Client: The target is a beta/gamma crystallin family protein from an unclassified Streptomyces: MAAVFVGAMAATPSASASPQASAEFFADAGYGGGSSLYVPSGSCVTLPAHWQNTISSFTASGRVNVYRTGNCVVTEPWHVQAYTGSQSYVGDAMNDRIVSVRVF

The starting nanobody is: QVQLVESGGGLVQAGGSLRLSCAASGSLSSLGFIGWYRQAPGKQRDFLAVILPGGDAYYADSVKGRFTISRDNAKNTAYLQMNSLKVEDTAVYYCAASTPTDPEPKYWGQGTQVTVSS

Folding the sequences together gives this model.
């Protein structure tokens, strides 16, 4: 899915579907760190290696689960944490420990 | 402060079913996960299942396919449906929950005994 903005027209996505929920992950708290990782809603995403164990904050339009494990595997309750909406800090338990995510 | 109270334990024949309940005082929206553990005499407390605020559920391999965790927001109650019970499922079952910001279990119930007879 892609959204394209052209000129001064209203920012209406021209992609094939309704706006999709998404999240944007950041290496520093407060949405910092310079670059970001965009993840649309969908199935589990194991983060690219250079993003693993670096996330401290994210913006989100809906629900996001983050996991200390790959492939969203949960064998202990502390492997996962659920959030709704943007988090300027993911908390000490998940900071710099996130390996996979699911955006809803 | 959240208090958790388990109920529904008892004696059941192997192959049978039980449903445990975990009644939470206070708002469930003030919790992170709600989960179930069990502890047999002389053993460590084992994780069984967890349900997240959004309704996603996860299970230990030893109970996957036999146990189902759920919640009823109208009753402020979480449930563990246990099917195909085995003698090795005999234990005290504990409900547990975390805060929204820390996924470690913080609140524990007092436990309910489940005994599975052969």
């Amino acid at each position: 899915m892609a959204a394209v903005f052209v000129g001064a027209m209203a920012a209406t996505p021209s992609a094939s579907a309704s706006p999709q929920a998404s999240a944007e992950f950041f290496a520093d708290a407060g949405y910092g760190g310079g670059s970001s990782l965009y993840v649309p809603s969908g199935s589990c995403v194991t983060l690219p290696a250079h993003w693993q164990n670096t996330i401290s904050s994210f913006t989100a339009s809906g629900r996001v689960n983050v996991y200390r494990t790959g492939n969203c595997v949960v064998t202990e309750p502390w492997h996962v944490q659920a959030y709704t909406g943007s988090q300027s800090y993911v908390g000490d338990a998940m900071n710099d420990r996130i390996v996979s995510v699911r955006v809803f | 402060q959240v208090q958790l109270v388990e109920s529904g334990g008892g004696l059941v024949q192997a192959g049978g079913s039980l449903r445990l309940s975990c009644a939470a005082s206070g708002s469930l929206s003030s919790l992170g996960f709600i989960g179930w553990y069990r502890q047999a005499p002389g053993k460590q407390r084992d994780f069984l299942a967890v349900i997240l605020p959004g309704g996603d559920a996860y299970y230990a391999d030893s109970v996957k396919g036999r146990f189902t965790i759920s919640r009823d927001n109208a009753k402020n109650t979480a449930y563990l449906q246990m099917n195909s019970l085995k003698v090795e499922d005999t234990a005290v079952y504990y409900c547990a929950a975390s805060t929204p910001t820390d996924p470690e279990p913080k609140y524990w119930g007092q436990g309910t005994q489940v005994t599975v007879s052969s």

Consultant: All structures and binding effects here are predicted by computation, not measured in a laboratory.

Client: Numbering sequentially along each chain, what happens on swapping the binder's glycine 54 to alanine and proline 100 to glutamate?

Consultant: Predicted binding is improved, and this variant becomes the current lead. In CDR2, Ala54 rests against the target's Arg63, which glycine only grazes. In CDR3, position 100 loses its backbone hydrogen bond to the target's Gln81, though the binder's Thr101 makes one in this variant. The added methyl may help, but neither swap is tested alone.

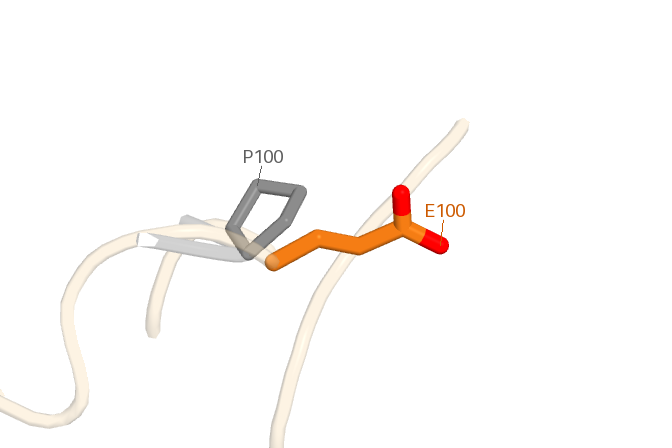
Proline 100 to glutamate, old side chain gray and new orange, with no target residue (blue in other close-ups) near enough to draw. These views use one predicted model apiece and draw its polar contacts as dashes; a bond that most other predictions lack is treated as absent in the text.

Client: What about alanine 54 to isoleucine with tyrosine 58 to methionine?

Consultant: Predicted binding is greatly reduced, with no reliable placement of the binder. In the current lead, Tyr58 of CDR2 hydrogen-bonds to the target's Tyr67 and lies against both that ring and Val74. Methionine lacks tyrosine's ring and hydroxyl, while isoleucine might crowd the target's Arg63. Either could be responsible.

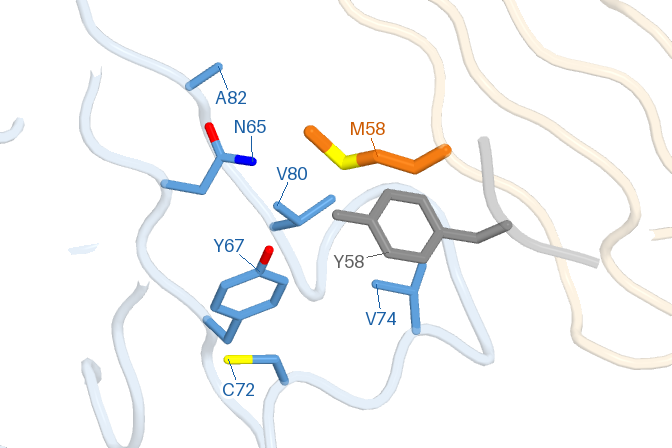
Tyrosine 58 to methionine, with target residues including Tyr67 and Val74.

Client: And tyrosine 58 to lysine alone?

Consultant: This sharply reduces predicted binding and leaves the binding mode uncertain. A flexible, charged chain seems a poor substitute for an aromatic ring beside the target's Tyr67 and Val74.

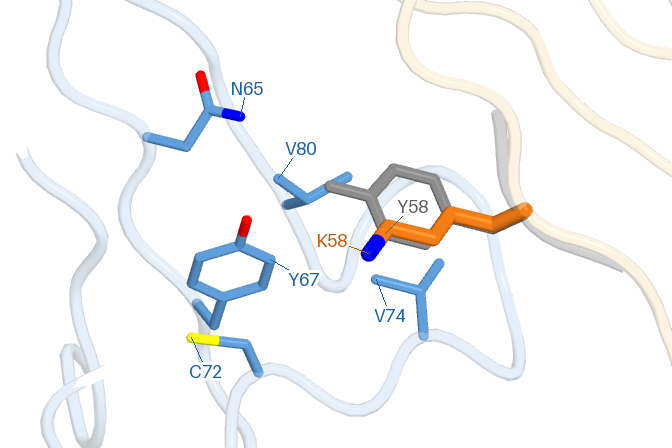
Tyrosine 58 to lysine, overlaid on the earlier pose near the target's Tyr67 and Val74.

Client: In CDR3, how does proline 103 to leucine fare?

Consultant: Predicted binding is much reduced. Leucine still meets the target's Trp78, Gln81 and Ala93, but the binder's Tyr37 and Val50 lose the target's Pro77, and the binder's Pro105 loses Trp78. Proline's rigid ring may shape the loop so that these other contacts can form.

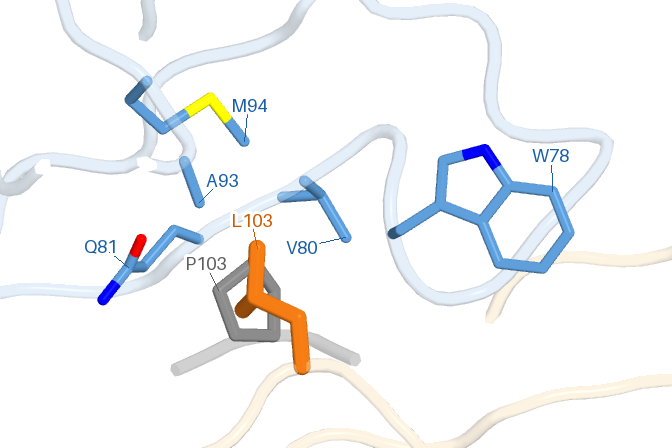
Proline 103 to leucine, beside the target's Trp78, Gln81 and Ala93.

Client: What does leucine 52 to tryptophan do in CDR2?

Consultant: It reduces predicted binding substantially. Leucine sits against the target's Val80, while tryptophan also reaches Gln81 and Ala82, and the binder shifts. Its Asp56 finds new partners but gives up a salt bridge to the target's Arg63, and its Phe47 and Ala54 lose contacts too. The bulky ring appears to displace a better arrangement.

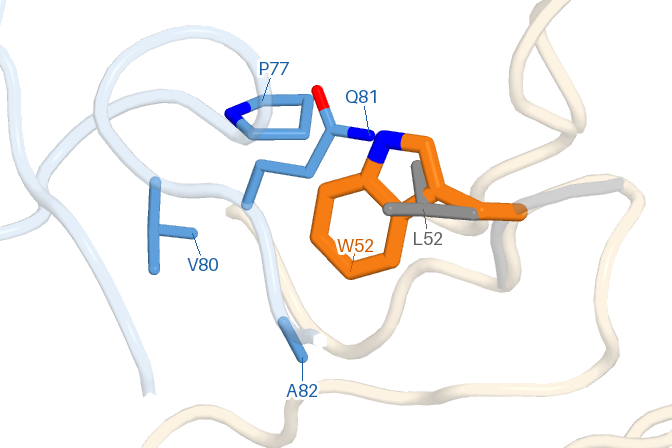
Leucine 52 to tryptophan, with the old binder overlaid on the new pose by the target's Val80, Gln81 and Ala82.

Client: And leucine 52 to asparagine?

Consultant: Predicted binding is again greatly reduced, and no dependable pose emerges. A polar amide probably suits the target's nonpolar Val80 poorly. Together with tryptophan, this suggests a need for a medium-sized hydrophobic side chain.

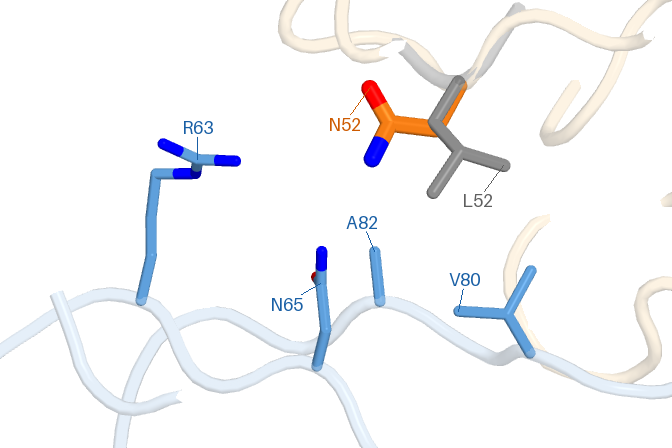
Leucine 52 to asparagine, overlaid on the earlier pose near the target's Val80 and Ala82.

Client: What comes of threonine 101 to glutamate with proline 103 to aspartate?

Consultant: A large reduction in predicted binding. Asp103 gains a salt bridge to the target's Arg68 and keeps contact with Trp78 and Ala93. However, position 101 loses its backbone hydrogen bond to the target's Gln81, and the binder's Pro105 leaves Trp78. The new charge pair apparently cannot compensate, though the swaps' effects can't be separated.

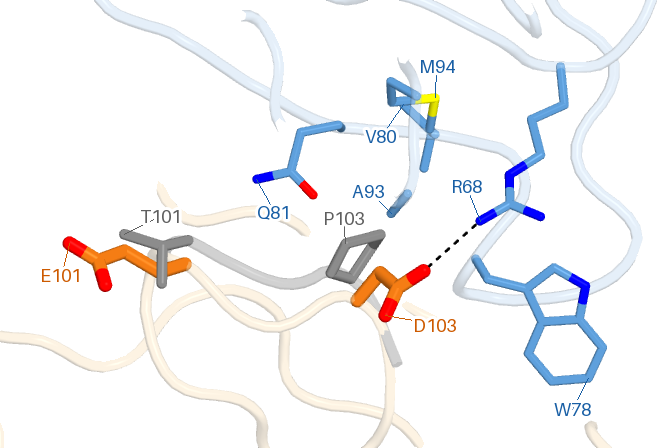
Threonine 101 to glutamate and proline 103 to aspartate, with the target's Arg68, Trp78 and Gln81.

Client: How about tyrosine 58 to phenylalanine?

Consultant: Predicted binding is strongly reduced. The ring still lies against the target's Tyr67 and Val74, but the hydrogen bond to Tyr67 is gone. Since only the hydroxyl is removed, that bond is likely important.

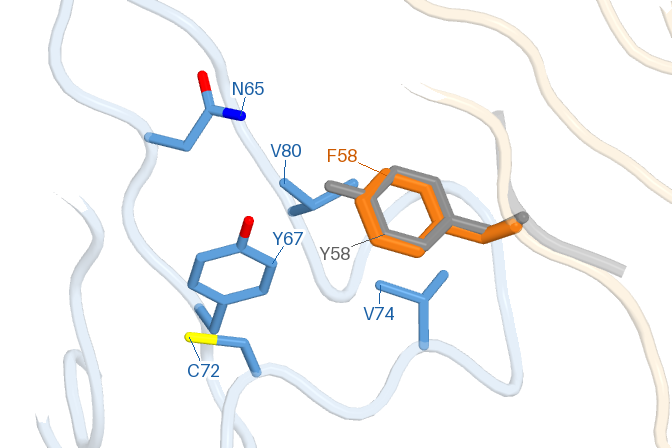
Tyrosine 58 to phenylalanine, beside the target's Tyr67 and Val74.

Client: And aspartate 102 to glutamate with proline 103 to glycine?

Consultant: This pair reduces predicted binding. Position 102 loses its faint contact with the target's Gln81 and Ala93, and Gly103 only brushes Trp78. Glycine offers less surface and may loosen CDR3, but either swap could contribute.

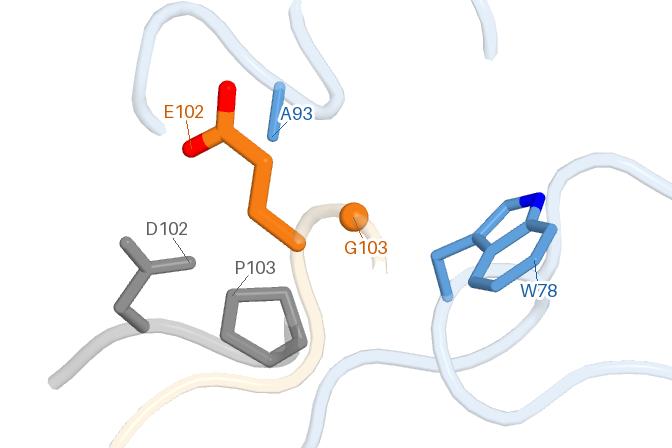
Aspartate 102 to glutamate and proline 103 to glycine, with the old binder overlaid on the new pose by the target's Trp78 and Ala93.

Client: What if tyrosine 58 to phenylalanine comes with proline 105 to methionine?

Consultant: Predicted binding is heavily reduced, and the binder has no convincing position. The variant removes both the hydroxyl that bonds to the target's Tyr67 and a CDR3 proline that leans on the target's Trp78. Phe58 is already costly alone, so methionine's share is unclear.

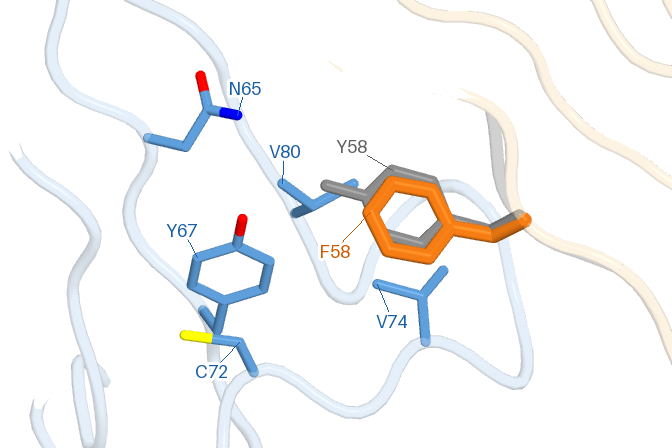
Tyrosine 58 to phenylalanine, with this variant overlaid on the earlier pose near the target's Tyr67 and Val74.

Client: What about aspartate 102 to glutamate by itself?

Consultant: It greatly reduces predicted binding. Glu102 still skims the target's Gln81 but no longer Ala93, and the binder's Pro105 loses the target's Trp78. Aspartate may help shape the loop. The contacts don't explain why this swap costs more alone than with Gly103.

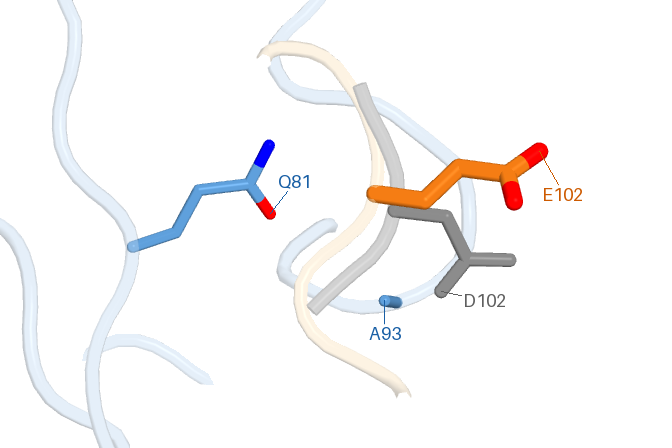
Aspartate 102 to glutamate, near the target's Gln81 and Ala93.

Client: Back in CDR2, what of tyrosine 59 to leucine?

Consultant: Predicted binding is improved, so Leu59 joins the current lead. Tyrosine only grazes the target's Val74, and leucine makes no consistent contact with the target, so the contacts don't account for the gain.

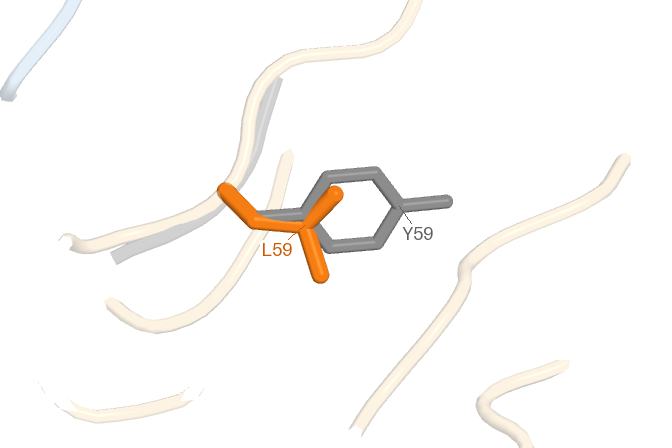
Tyrosine 59 to leucine, with no target residue near enough to draw.

Client: And the binder's glutamate 104 to phenylalanine?

Consultant: That improves predicted binding and is carried into the current lead. Glutamate at this CDR3 position touches the target's Trp78, whereas phenylalanine reaches both Trp78 and Ala93. An aromatic ring plausibly suits these largely nonpolar neighbors better than a carboxylate does.

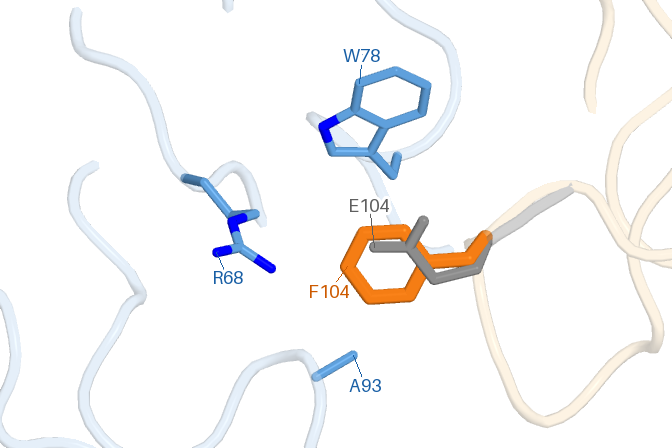
Glutamate 104 to phenylalanine, with the target's Arg68, Trp78 and Ala93.

Client: What happens with tyrosine 58 to glutamate and phenylalanine 104 back to glutamate?

Consultant: Predicted binding is severely reduced, without a trustworthy pose. The variant undoes the favorable swap beside the target's Trp78 and Ala93, and replaces the ring facing the target's Tyr67 and Val74 with a charge. Both probably contribute.

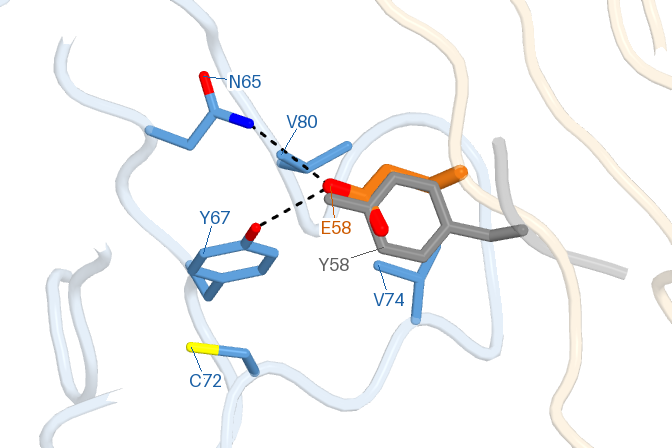
Tyrosine 58 to glutamate, near the target's Tyr67 and Val74.

Client: How about aspartate 56 to glutamate with tyrosine 58 to asparagine?

Consultant: Here too, predicted binding is greatly reduced. In the current lead, Asp56 forms a salt bridge with the target's Arg63 and a hydrogen bond with Asn65. In the variant the binder shifts, bringing both new residues against the target's Pro77 and putting Glu56 near the like-charged Glu76. The binder's Tyr37, Ala54 and Thr101 also lose interactions. Charge repulsion may hurt, but losing Tyr58 could be enough.

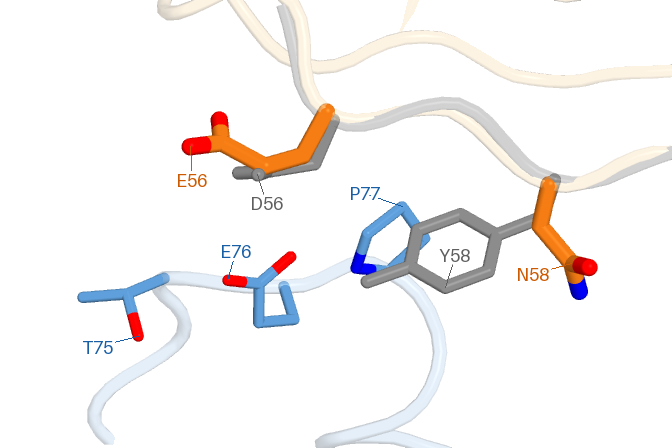
Aspartate 56 to glutamate and tyrosine 58 to asparagine, with the old binder overlaid on the new pose by the target's Thr75, Glu76 and Pro77.

Client: And proline 103 to threonine?

Consultant: Predicted binding is much reduced. Threonine only brushes the target's Trp78, Gln81 and Ala93, where proline sits snugly. Hydrogen bonds from the binder's Tyr37 and Thr101 to the target's Glu76 and Gln81 disappear, and the binder's Val50 leaves the target's Pro77. As with leucine, the distant losses suggest that proline helps position the interface.

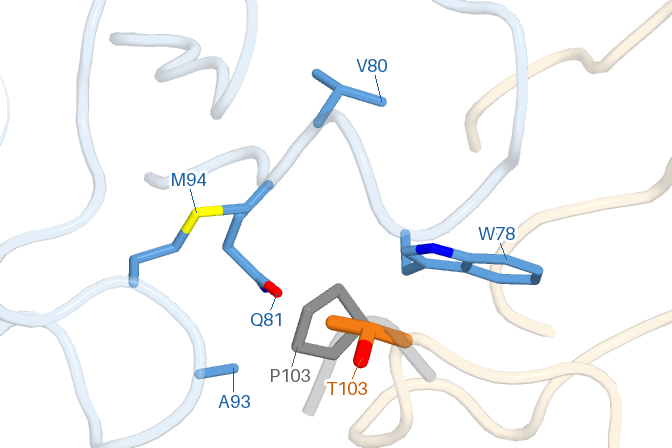
Proline 103 to threonine, beside the target's Trp78, Gln81 and Ala93.

Client: Which design comes out best overall?

Consultant: The one combining Ala54, Leu59, Glu100 and Phe104, with a confidently modelled interface and predicted binding greatly improved over the start: QVQLVESGGGLVQAGGSLRLSCAASGSLSSLGFIGWYRQAPGKQRDFLAVILPAGDAYLADSVKGRFTISRDNAKNTAYLQMNSLKVEDTAVYYCAASTETDPFPKYWGQGTQVTVSS

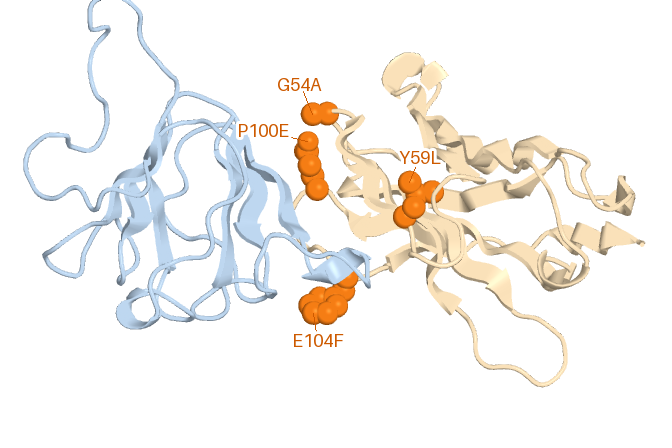
The final complex, target pale blue and binder pale orange, with side chains that differ from the start as orange spheres.

Client: So what does this target want from a binder?

Consultant: In CDR2, the predictions favor Tyr58, with both ring and hydroxyl, against the target's Tyr67 and Val74, and a medium-sized hydrophobic Leu52 against the target's Val80. The best design also pairs an acidic Asp56 and a small Ala54 with the target's Arg63, though neither is tested alone.

In CDR3, they favor a rigid Pro103 and an aromatic Phe104, which join Pro105 around the target's Trp78. The binder's Thr101 backbone bonds to the target's Gln81, and the binder's Asp102 and Leu59 are preferred despite little or no contact. The binder's Phe33, Tyr37, Phe47 and Val50, never swapped, surround the target's Pro77 with largely nonpolar surface.

The predictions disfavor replacing the binder's Tyr58 or Pro103, putting a bulky or polar residue at 52, and lengthening Asp102. They also warn against gaining a new contact at the cost of those that already hold the binder in place.